Refining a minibinder against a Brevibacterium AraC effector-binding domain

The target was an AraC effector-binding domain-containing protein from Brevibacterium.

Target sequence: MPSRPDVTEAAEQVTATVRVEGFPAAHLPVLFDGVFSRLFPALGQAGVQPVGAAFALYSRVPGETVDLEVGIPVDRVLDGELDLGEVEVPGSAEVLDGAEVPGSAEGASFALVARASALPGGRIATAAHLGGYDRLGEAWQTFMGALESQGHRVAMPFWEVYTTEPTPDMDPATLRTDLFTALEG

Starting binder sequence: MSKEEKILEEFMENLEKLMEKYRKEYKEAKEKGDEEEAERAWLKFMLLFEMGAGFKGLFLLYQKEEEEKKQ

In silico complex, binder last:
Amino acid sequence: MPSRPDVTEAAEQVTATVRVEGFPAAHLPVLFDGVFSRLFPALGQAGVQPVGAAFALYSRVPGETVDLEVGIPVDRVLDGELDLGEVEVPGSAEVLDGAEVPGSAEGASFALVARASALPGGRIATAAHLGGYDRLGEAWQTFMGALESQGHRVAMPFWEVYTTEPTPDMDPATLRTDLFTALEG
Amino acid sequence: MSKEEKILEEFMENLEKLMEKYRKEYKEAKEKGDEEEAERAWLKFMLLFEMGAGFKGLFLLYQKEEEEKKQ
Repeated sequence: MPSRPDVTEAAEQVTATVRVEGFPAAHLPVLFDGVFSRLFPALGQAGVQPVGAAFALYSRVPGETVDLEVGIPVDRVLDGELDLGEVEVPGSAEVLDGAEVPGSAEGASFALVARASALPGGRIATAAHLGGYDRLGEAWQTFMGALESQGHRVAMPFWEVYTTEPTPDMDPATLRTDLFTALEG
Repeated sequence: MSKEEKILEEFMENLEKLMEKYRKEYKEAKEKGDEEEAERAWLKFMLLFEMGAGFKGLFLLYQKEEEEKKQ
């Protein structure tokens, strides 16, 4: 169960992110793996240091495809771009019940480029979720519902911050995910 | 099987495959006493788990809303 929402005025946070648009949701683990394997070493080589936890920021509710930034807060604005290569995604089959949707017979390649970005400042809302991932949908629903019942109007983007420090002995059931959304007004 | 259920099933298969890869790498590194490689493998495992959990949670919310509209 998520914590009670906290509504605040926040400072914008400088980040470095890889952004994709229209990425096939079923293959997001390939994207996450590609970014995690390449971003941190590249930032280090560029003299840019992480100062916060990794995050995923969604500019729309995920569906068959996602528009997503994956990254981390950093100690300075990244100058230019970092070429992290690419990931390949196998071709997809037809997937929609009751409607004909053209499938791609061929795979696609997505470039991974890290750029300077930011987590939004201004009016935001946040809540903490403790526990496993099978409850995160309920947590998001509870969080959004509480904000709306309090008279807030949620806006894009929304994002998750993975605040648990990874240790070899950690019980994954004790993970903490912080939920965030921008607010209008 | 709905489109949304098929997407989630494929996502979970891909996620679990990569998580298992890094869990095995972690165990092998620990057996060899290679702490640097063990830490790298564990970080990759945990980040995949955390980000996968985040996506799954949001996608299940979307799927629930779509199913309610069809009723």

All structures were computed, and whether a swap strengthened, weakened or preserved binding was likewise predicted rather than measured.

The first trial combined Lys3Arg and Glu50Gln in the binder and ranked better than the starting design. In helix 1, Arg3 kept the salt bridge that lysine had made with target Glu64. In helix 2, Glu50 had rested against target Tyr162. Gln50 stayed there, reached target Leu175, and hydrogen-bonded to Thr177 and the backbone of Arg176. An amide can donate hydrogen bonds and is easier to bury than a carboxylate, which may explain the gain, although the swaps were not tested separately. This design became the template, the running best on which further swaps were made.

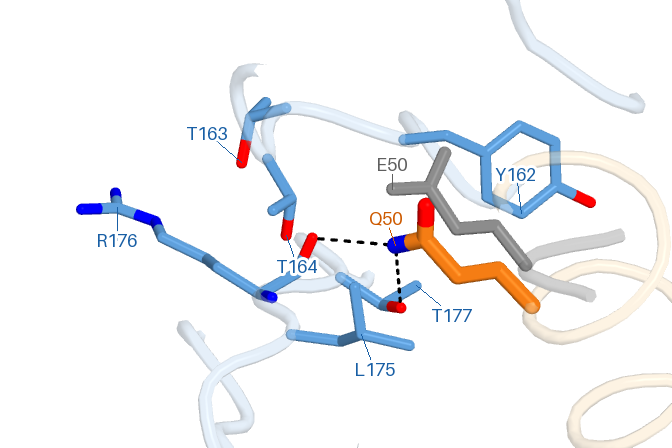
Glu50Gln near target Tyr162, Leu175, Arg176 and Thr177, with the old side chain gray, the new one orange and target residues blue. Dashes in these pictures mark polar contacts in a single prediction; a bond that most other predictions lack is treated as absent in the text.

Trial 2, Met51Phe with Gly54Tyr, was predicted to be deleterious. In the template, Met51 touched target Pro29 and Phe32, whereas Phe51 entered a hydrophobic pocket that included target Phe32, Phe36 and Tyr162. Gly54 had only grazed the target, but Tyr54 lay against its Tyr58 and Trp140 and hydrogen-bonded to the backbone of Phe158 and Trp159. The added contacts do not explain the loss, though two new rings a helical turn apart may have been too bulky. Neither swap was kept.

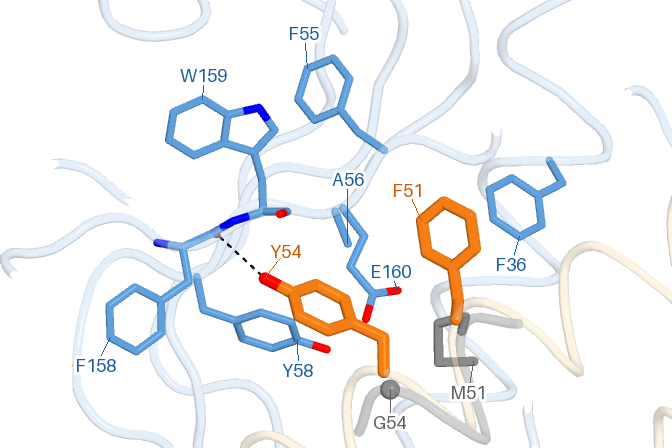
Met51Phe and Gly54Tyr among target Phe36, Tyr58, Phe158 and Trp159.

Lys44Tyr and Ala53Asn, paired in trial 3, were predicted to be neutral. Tyr44 gave up lysine's hydrogen bond to target Ser37 while still touching it and reaching Phe40. Asn53 kept alanine's contact with target Tyr133 but lost Leu136. Gains and losses along helix 2 may have balanced, and the template was unchanged.

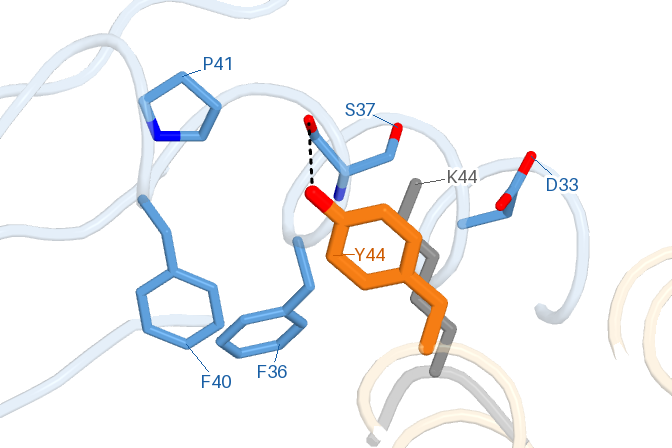
Lys44Tyr beside target Phe36, Ser37 and Phe40.

In trial 4, Ile7Tyr with Met51Phe ranked far worse and was discarded. Ile7, in helix 1, had lain against target Glu64. The larger tyrosine also reached Gly63 in that loop, which lost its contact with binder Phe59. Phe51 again occupied the pocket around target Phe36. Crowding at the loop is a plausible cause, but the phenylalanine could also have contributed.

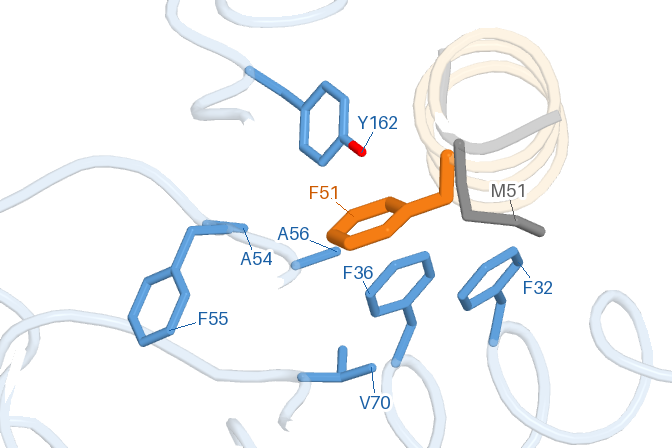
Met51Phe surrounded by target Phe32, Phe36, Val70 and Tyr162.

Trial 5 introduced Glu10Ile and Leu18Tyr and ranked about level with the template. Ile10 could not make glutamate's hydrogen bond to target His27, but it stayed on Ala26 and reached Val95. Tyr18 added target Val30 to leucine's contacts with Pro29 and Asp33. The broader packing of helix 1 brought no net predicted benefit, and the pair was not adopted.

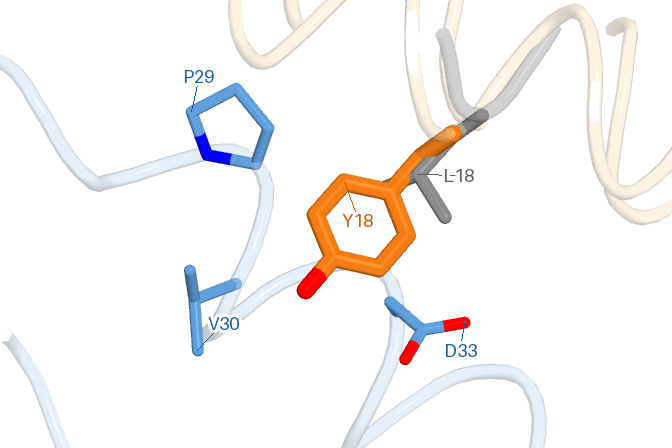
Leu18Tyr next to target Pro29, Val30 and Asp33.

The swaps of trial 6, Leu18Met and Phe55Leu, were predicted to be strongly deleterious. Met18 touched the same target residues as the tolerated Tyr18, which directs suspicion toward position 55. There the binder's phenylalanine had packed against target Ala25 and Leu28, while leucine kept Leu28 and traded Ala25 for Tyr58. A broad, flat ring may fill this site better than a branched chain. The template stood.

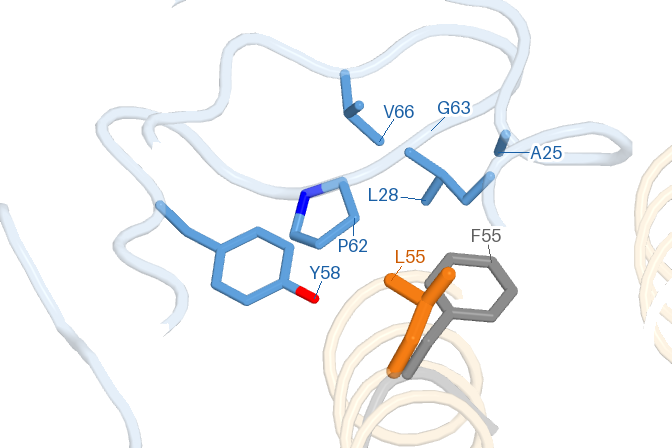
Binder Phe55Leu with target Ala25, Leu28, Tyr58 and Pro62.

Trial 7 brought together Met51Ile and Ala53Met, a combination predicted to be beneficial. Where Met51 had touched target Pro29 and Phe32, Ile51 settled among Phe32, Phe36, Ala56, Val70 and Tyr162. Met53 retained target Tyr133 and lost alanine's contact with Leu136. Isoleucine is hydrophobic and less flexible than methionine, so better seating in the pocket is a reasonable inference, though Met53 may share the credit. Both swaps entered the template.

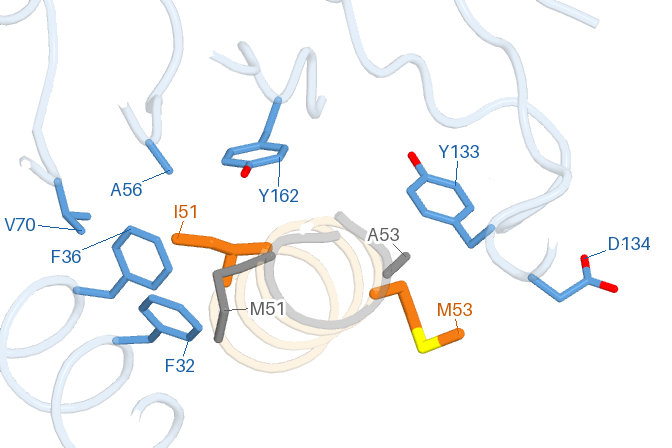
Met51Ile and Ala53Met with target Phe32, Phe36, Val70, Tyr133 and Tyr162.

With Phe11Asp and Met53Leu, trial 8 ranked far worse. The variant could not be placed reliably on the target, so only the old contacts offer evidence. Phe11, in helix 1, had covered target Ala26, Leu28 and Pro29, and Met53 had leaned on target Tyr133. Putting a short, charged side chain on a nonpolar patch seems the more damaging change, but its effect was not isolated. Both were dropped.

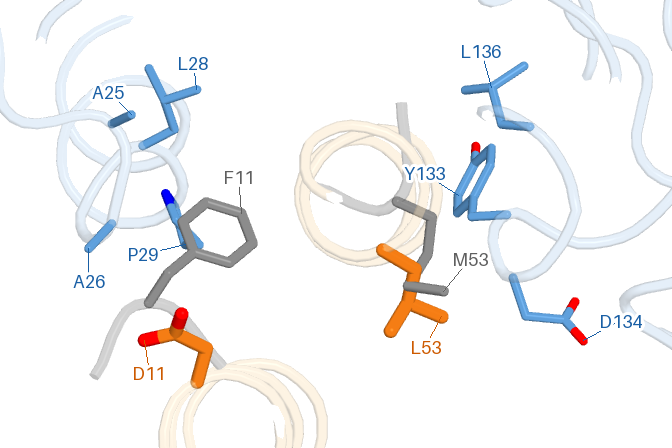
Phe11Asp and Met53Leu with target Ala26, Leu28, Pro29 and Tyr133.

Trial 9, Trp42Leu with Met53Lys, ranked worse and was set aside. Trp42, in helix 2, had touched Thr164 and Met170 in a target loop, whereas leucine met Pro166, Thr167 and Pro168. Lys53 stayed on target Tyr133 and formed a salt bridge with Asp134, while binder Ile51 lost touch with target Ala56 and Val70. The new ion pair apparently could not offset the smaller side chain at 42 or the looser fit in the pocket.

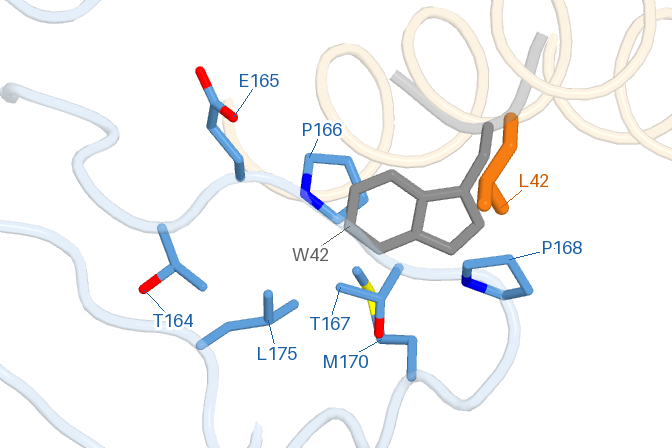
Trp42Leu alongside target Thr164, Pro166, Pro168 and Met170.

Ile7Phe and Phe55Val were predicted to be strongly deleterious in trial 10. Phe7 remained on target Glu64 but exchanged Ala26 for Ala25 and Gly63. Binder Phe55 had spanned target Ala25, Leu28, Tyr58 and Pro62, while valine reached only Leu28 and Phe32. The result echoed both the ring added at 7 in trial 4 and the ring removed at 55 in trial 6, so either could be responsible. Neither was retained.

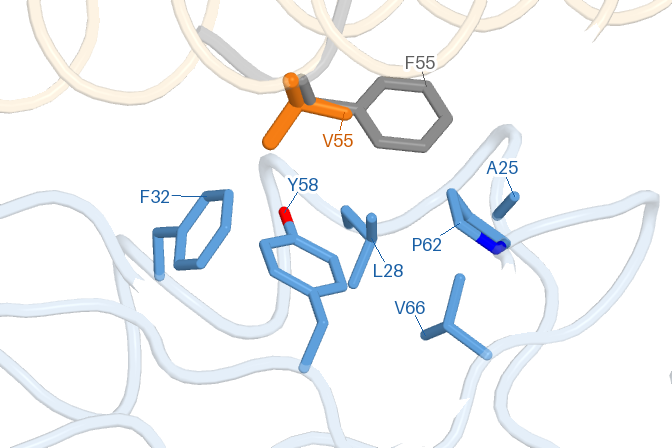
Binder Phe55Val with target Ala25, Leu28, Phe32, Tyr58 and Pro62.

In trial 11, Leu18Arg and Gly57Gln ranked better. Arg18 preserved leucine's packing on target Pro29 and Asp33, added Val30, and formed a salt bridge with Asp33, as did binder Lys21. Arginine plausibly suits this spot because its aliphatic stem can lie on the target helix while its charged tip meets the aspartate. In helix 2, Gly57 had scarcely reached the target, whereas Gln57 lay against its Tyr133, Asp134 and Leu136. Either swap could account for the gain, and both were carried into the template.

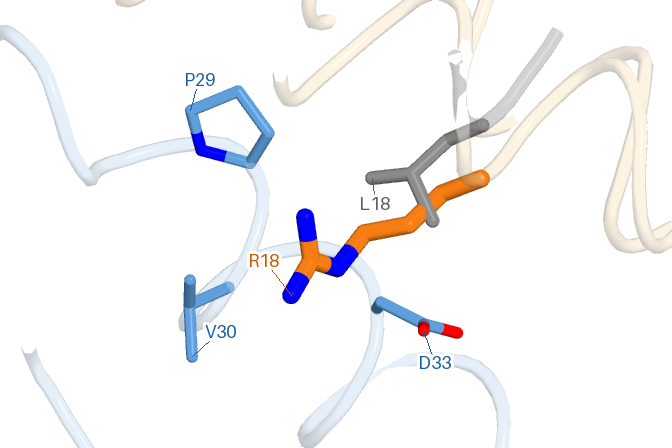
Leu18Arg facing target Pro29, Val30 and Asp33.

Trial 12 paired Gln50Ser with Ile51Phe and was predicted to be neutral, leaving the template as it was. Ser50 touched target Tyr133 and Tyr162, as glutamine did by this stage, and added a hydrogen bond to Tyr133. Phe51 kept isoleucine's pocket contacts and extended to target Ala54 and Phe55. The pocket could therefore accept a ring, suggesting that the losses in trials 2 and 4 depended on the accompanying swaps or the surrounding sequence.

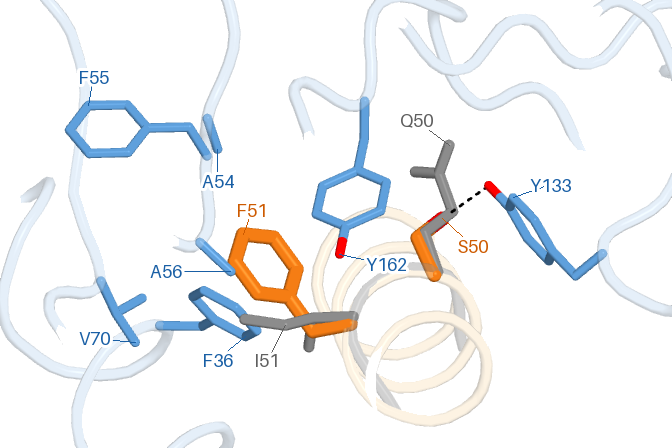
Ile51Phe and Gln50Ser near target Phe36, Ala54, Tyr133 and Tyr162.

Met46Trp with Ile51Val left the ranking essentially unchanged in trial 13. Trp46 kept methionine's contact with target Pro166 and spread to Met170 and Pro172. The shorter Val51 held target Phe32, Phe36 and Tyr162 but fell short of Ala56 and Val70. Extra loop coverage may have compensated for a less completely filled pocket, or both changes may have mattered little. The template was retained.

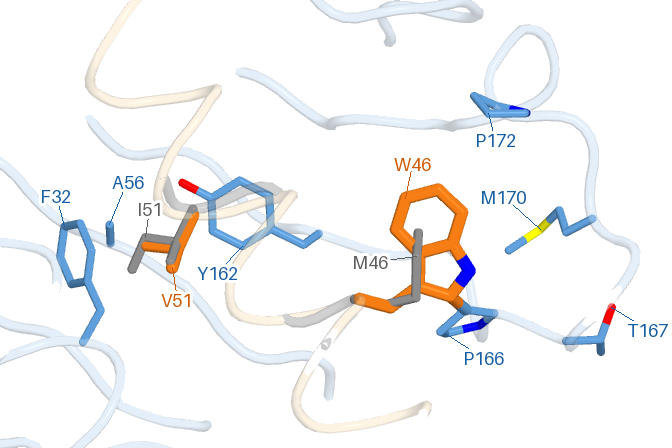
Ile51Val and Met46Trp with target Phe32, Tyr162, Pro166 and Met170.

For Arg3Tyr and Lys44Asn, in trial 14, the prediction was neutral. Tyr3 rested on target Glu64 without arginine's salt bridge, and Asn44 touched target Ser37 as lysine had. Neither positive charge appeared essential, but the swaps offered no advantage and were not kept.

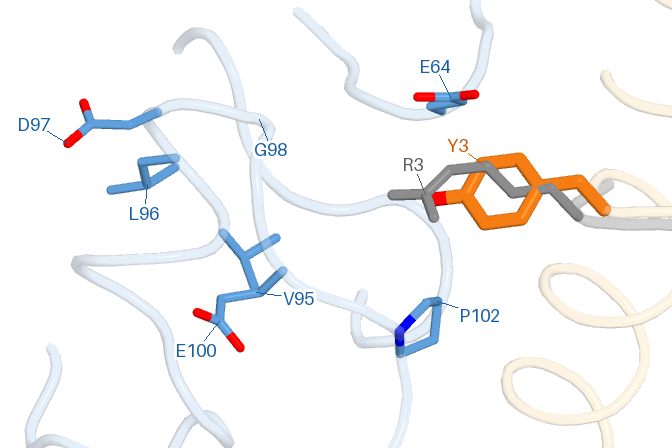
Arg3Tyr near target Glu64, Val95 and Leu96.

Trial 15, Arg18Val with Leu47Ala, was predicted to be deleterious. Val18 still touched target Pro29 and Asp33 but lost Val30 and the salt bridge. In helix 2, Leu47 had bridged target Phe36 and Phe40, whereas alanine reached only Phe36. Both swaps removed interface surface, and valine is also a poorer helix former, so the loss may have had several sources. The template kept Arg18 and Leu47.

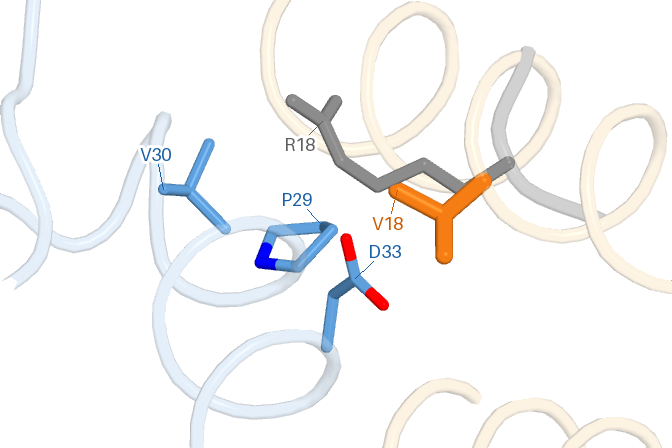
Arg18Val opposite target Pro29, Val30 and Asp33.

In trial 16, Glu10Ile and Leu47Ile ranked about the same as the template and did not replace it. Ile10 lay on target Ala26 as glutamate had, and Ile47 preserved the contacts with target Phe36 and Phe40. Read beside trial 15, this suggests that hydrophobic reach at 47 mattered more than the pattern of branching.

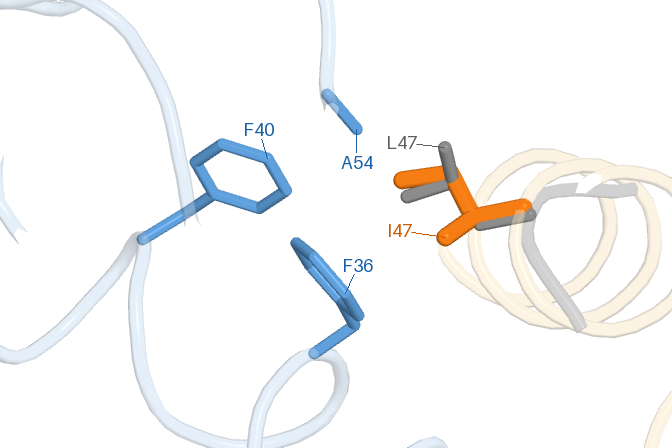
Leu47Ile beside target Phe36, Phe40 and Ala54.

Tyr22Arg and Ile51Leu, tested in trial 17, were predicted to be neutral. In helix 1, Arg22 replaced tyrosine's hydrogen bond to target Asp33 with a salt bridge, but binder Lys21 lost its own, so the aspartate may simply have changed partners. Leu51, like valine, kept target Phe32, Phe36 and Tyr162 while losing Ala56 and Val70. The pair was not carried forward.

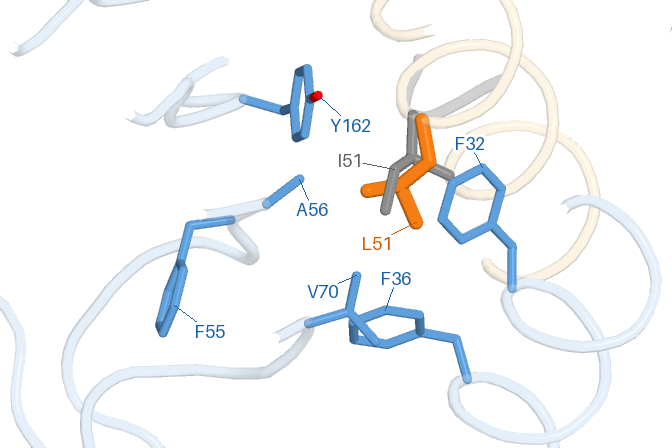
Ile51Leu among target Phe32, Phe36, Ala56, Val70 and Tyr162.

Trial 18 combined Ile7Lys and Phe11Met and ranked far worse, so the template stood. No dependable model of the complex emerged. Ile7 had packed against target Ala25, Ala26 and Glu64, and Phe11 against target Ala26, Leu28 and Pro29. Together with trial 8, this suggests that these neighboring hydrophobic side chains anchored helix 1, though their separate roles remained unresolved.

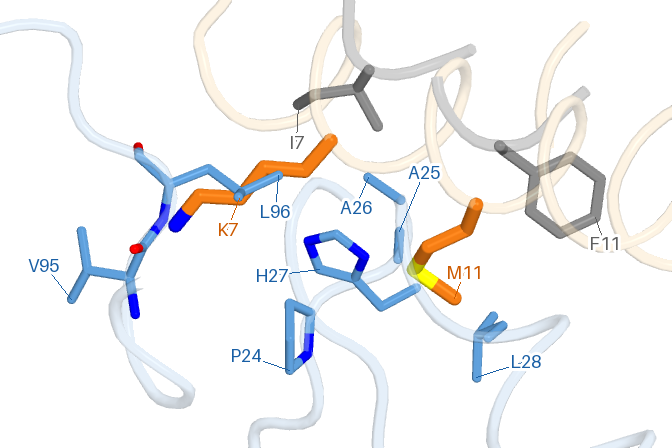
Phe11Met and Ile7Lys, overlaid on the template's pose, near target Ala25, Ala26 and Leu28.

The best design was the template from trial 11, carrying Lys3Arg, Leu18Arg, Glu50Gln, Met51Ile, Ala53Met and Gly57Gln. It ranked far better than the starting design, and its interface was predicted with confidence.

Final binder sequence: MSREEKILEEFMENLEKRMEKYRKEYKEAKEKGDEEEAERAWLKFMLLFQIGMGFKQLFLLYQKEEEEKKQ

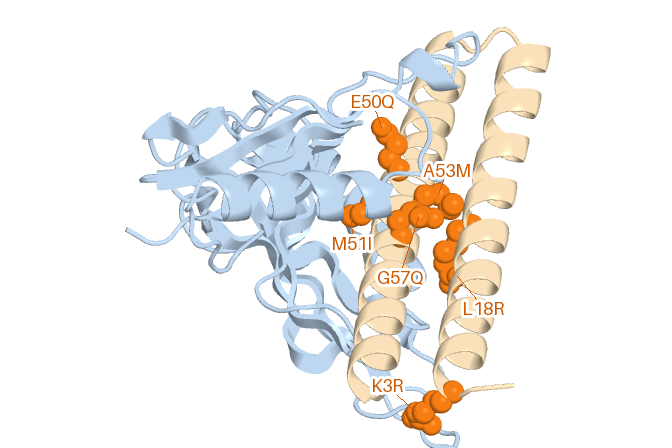
The whole final complex, with the target pale blue, the binder pale orange and side chains that differ from the start shown as orange spheres.

Taken together, the predictions favored a binder that covered the target's nonpolar surface around Ala25, Ala26, Leu28 and Pro29 with isoleucine at 7 and phenylalanines at 11 and 55. They also favored a hydrophobic residue at binder position 51, in the pocket lined by target Phe32, Phe36 and Tyr162. Isoleucine served there, with valine, leucine and phenylalanine tolerated in some pairings, while leucine or isoleucine at 47 covered target Phe36 and Phe40.

Around this core, the favored binder had arginine at 18 facing target Asp33, an uncharged polar residue at 50, and methionine at 53 and glutamine at 57 against target Tyr133. Binder positions 3, 10, 22, 44 and 46 accepted the alternatives tried. Because every swap came with a partner, these preferences remain inferences. The predictions argued most strongly against putting a ring or a positive charge at 7 and against removing the rings at 11 or 55. They also disfavored adding rings at both 51 and 54, shortening 18 and 47 together, and combining leucine at 42 with lysine at 53.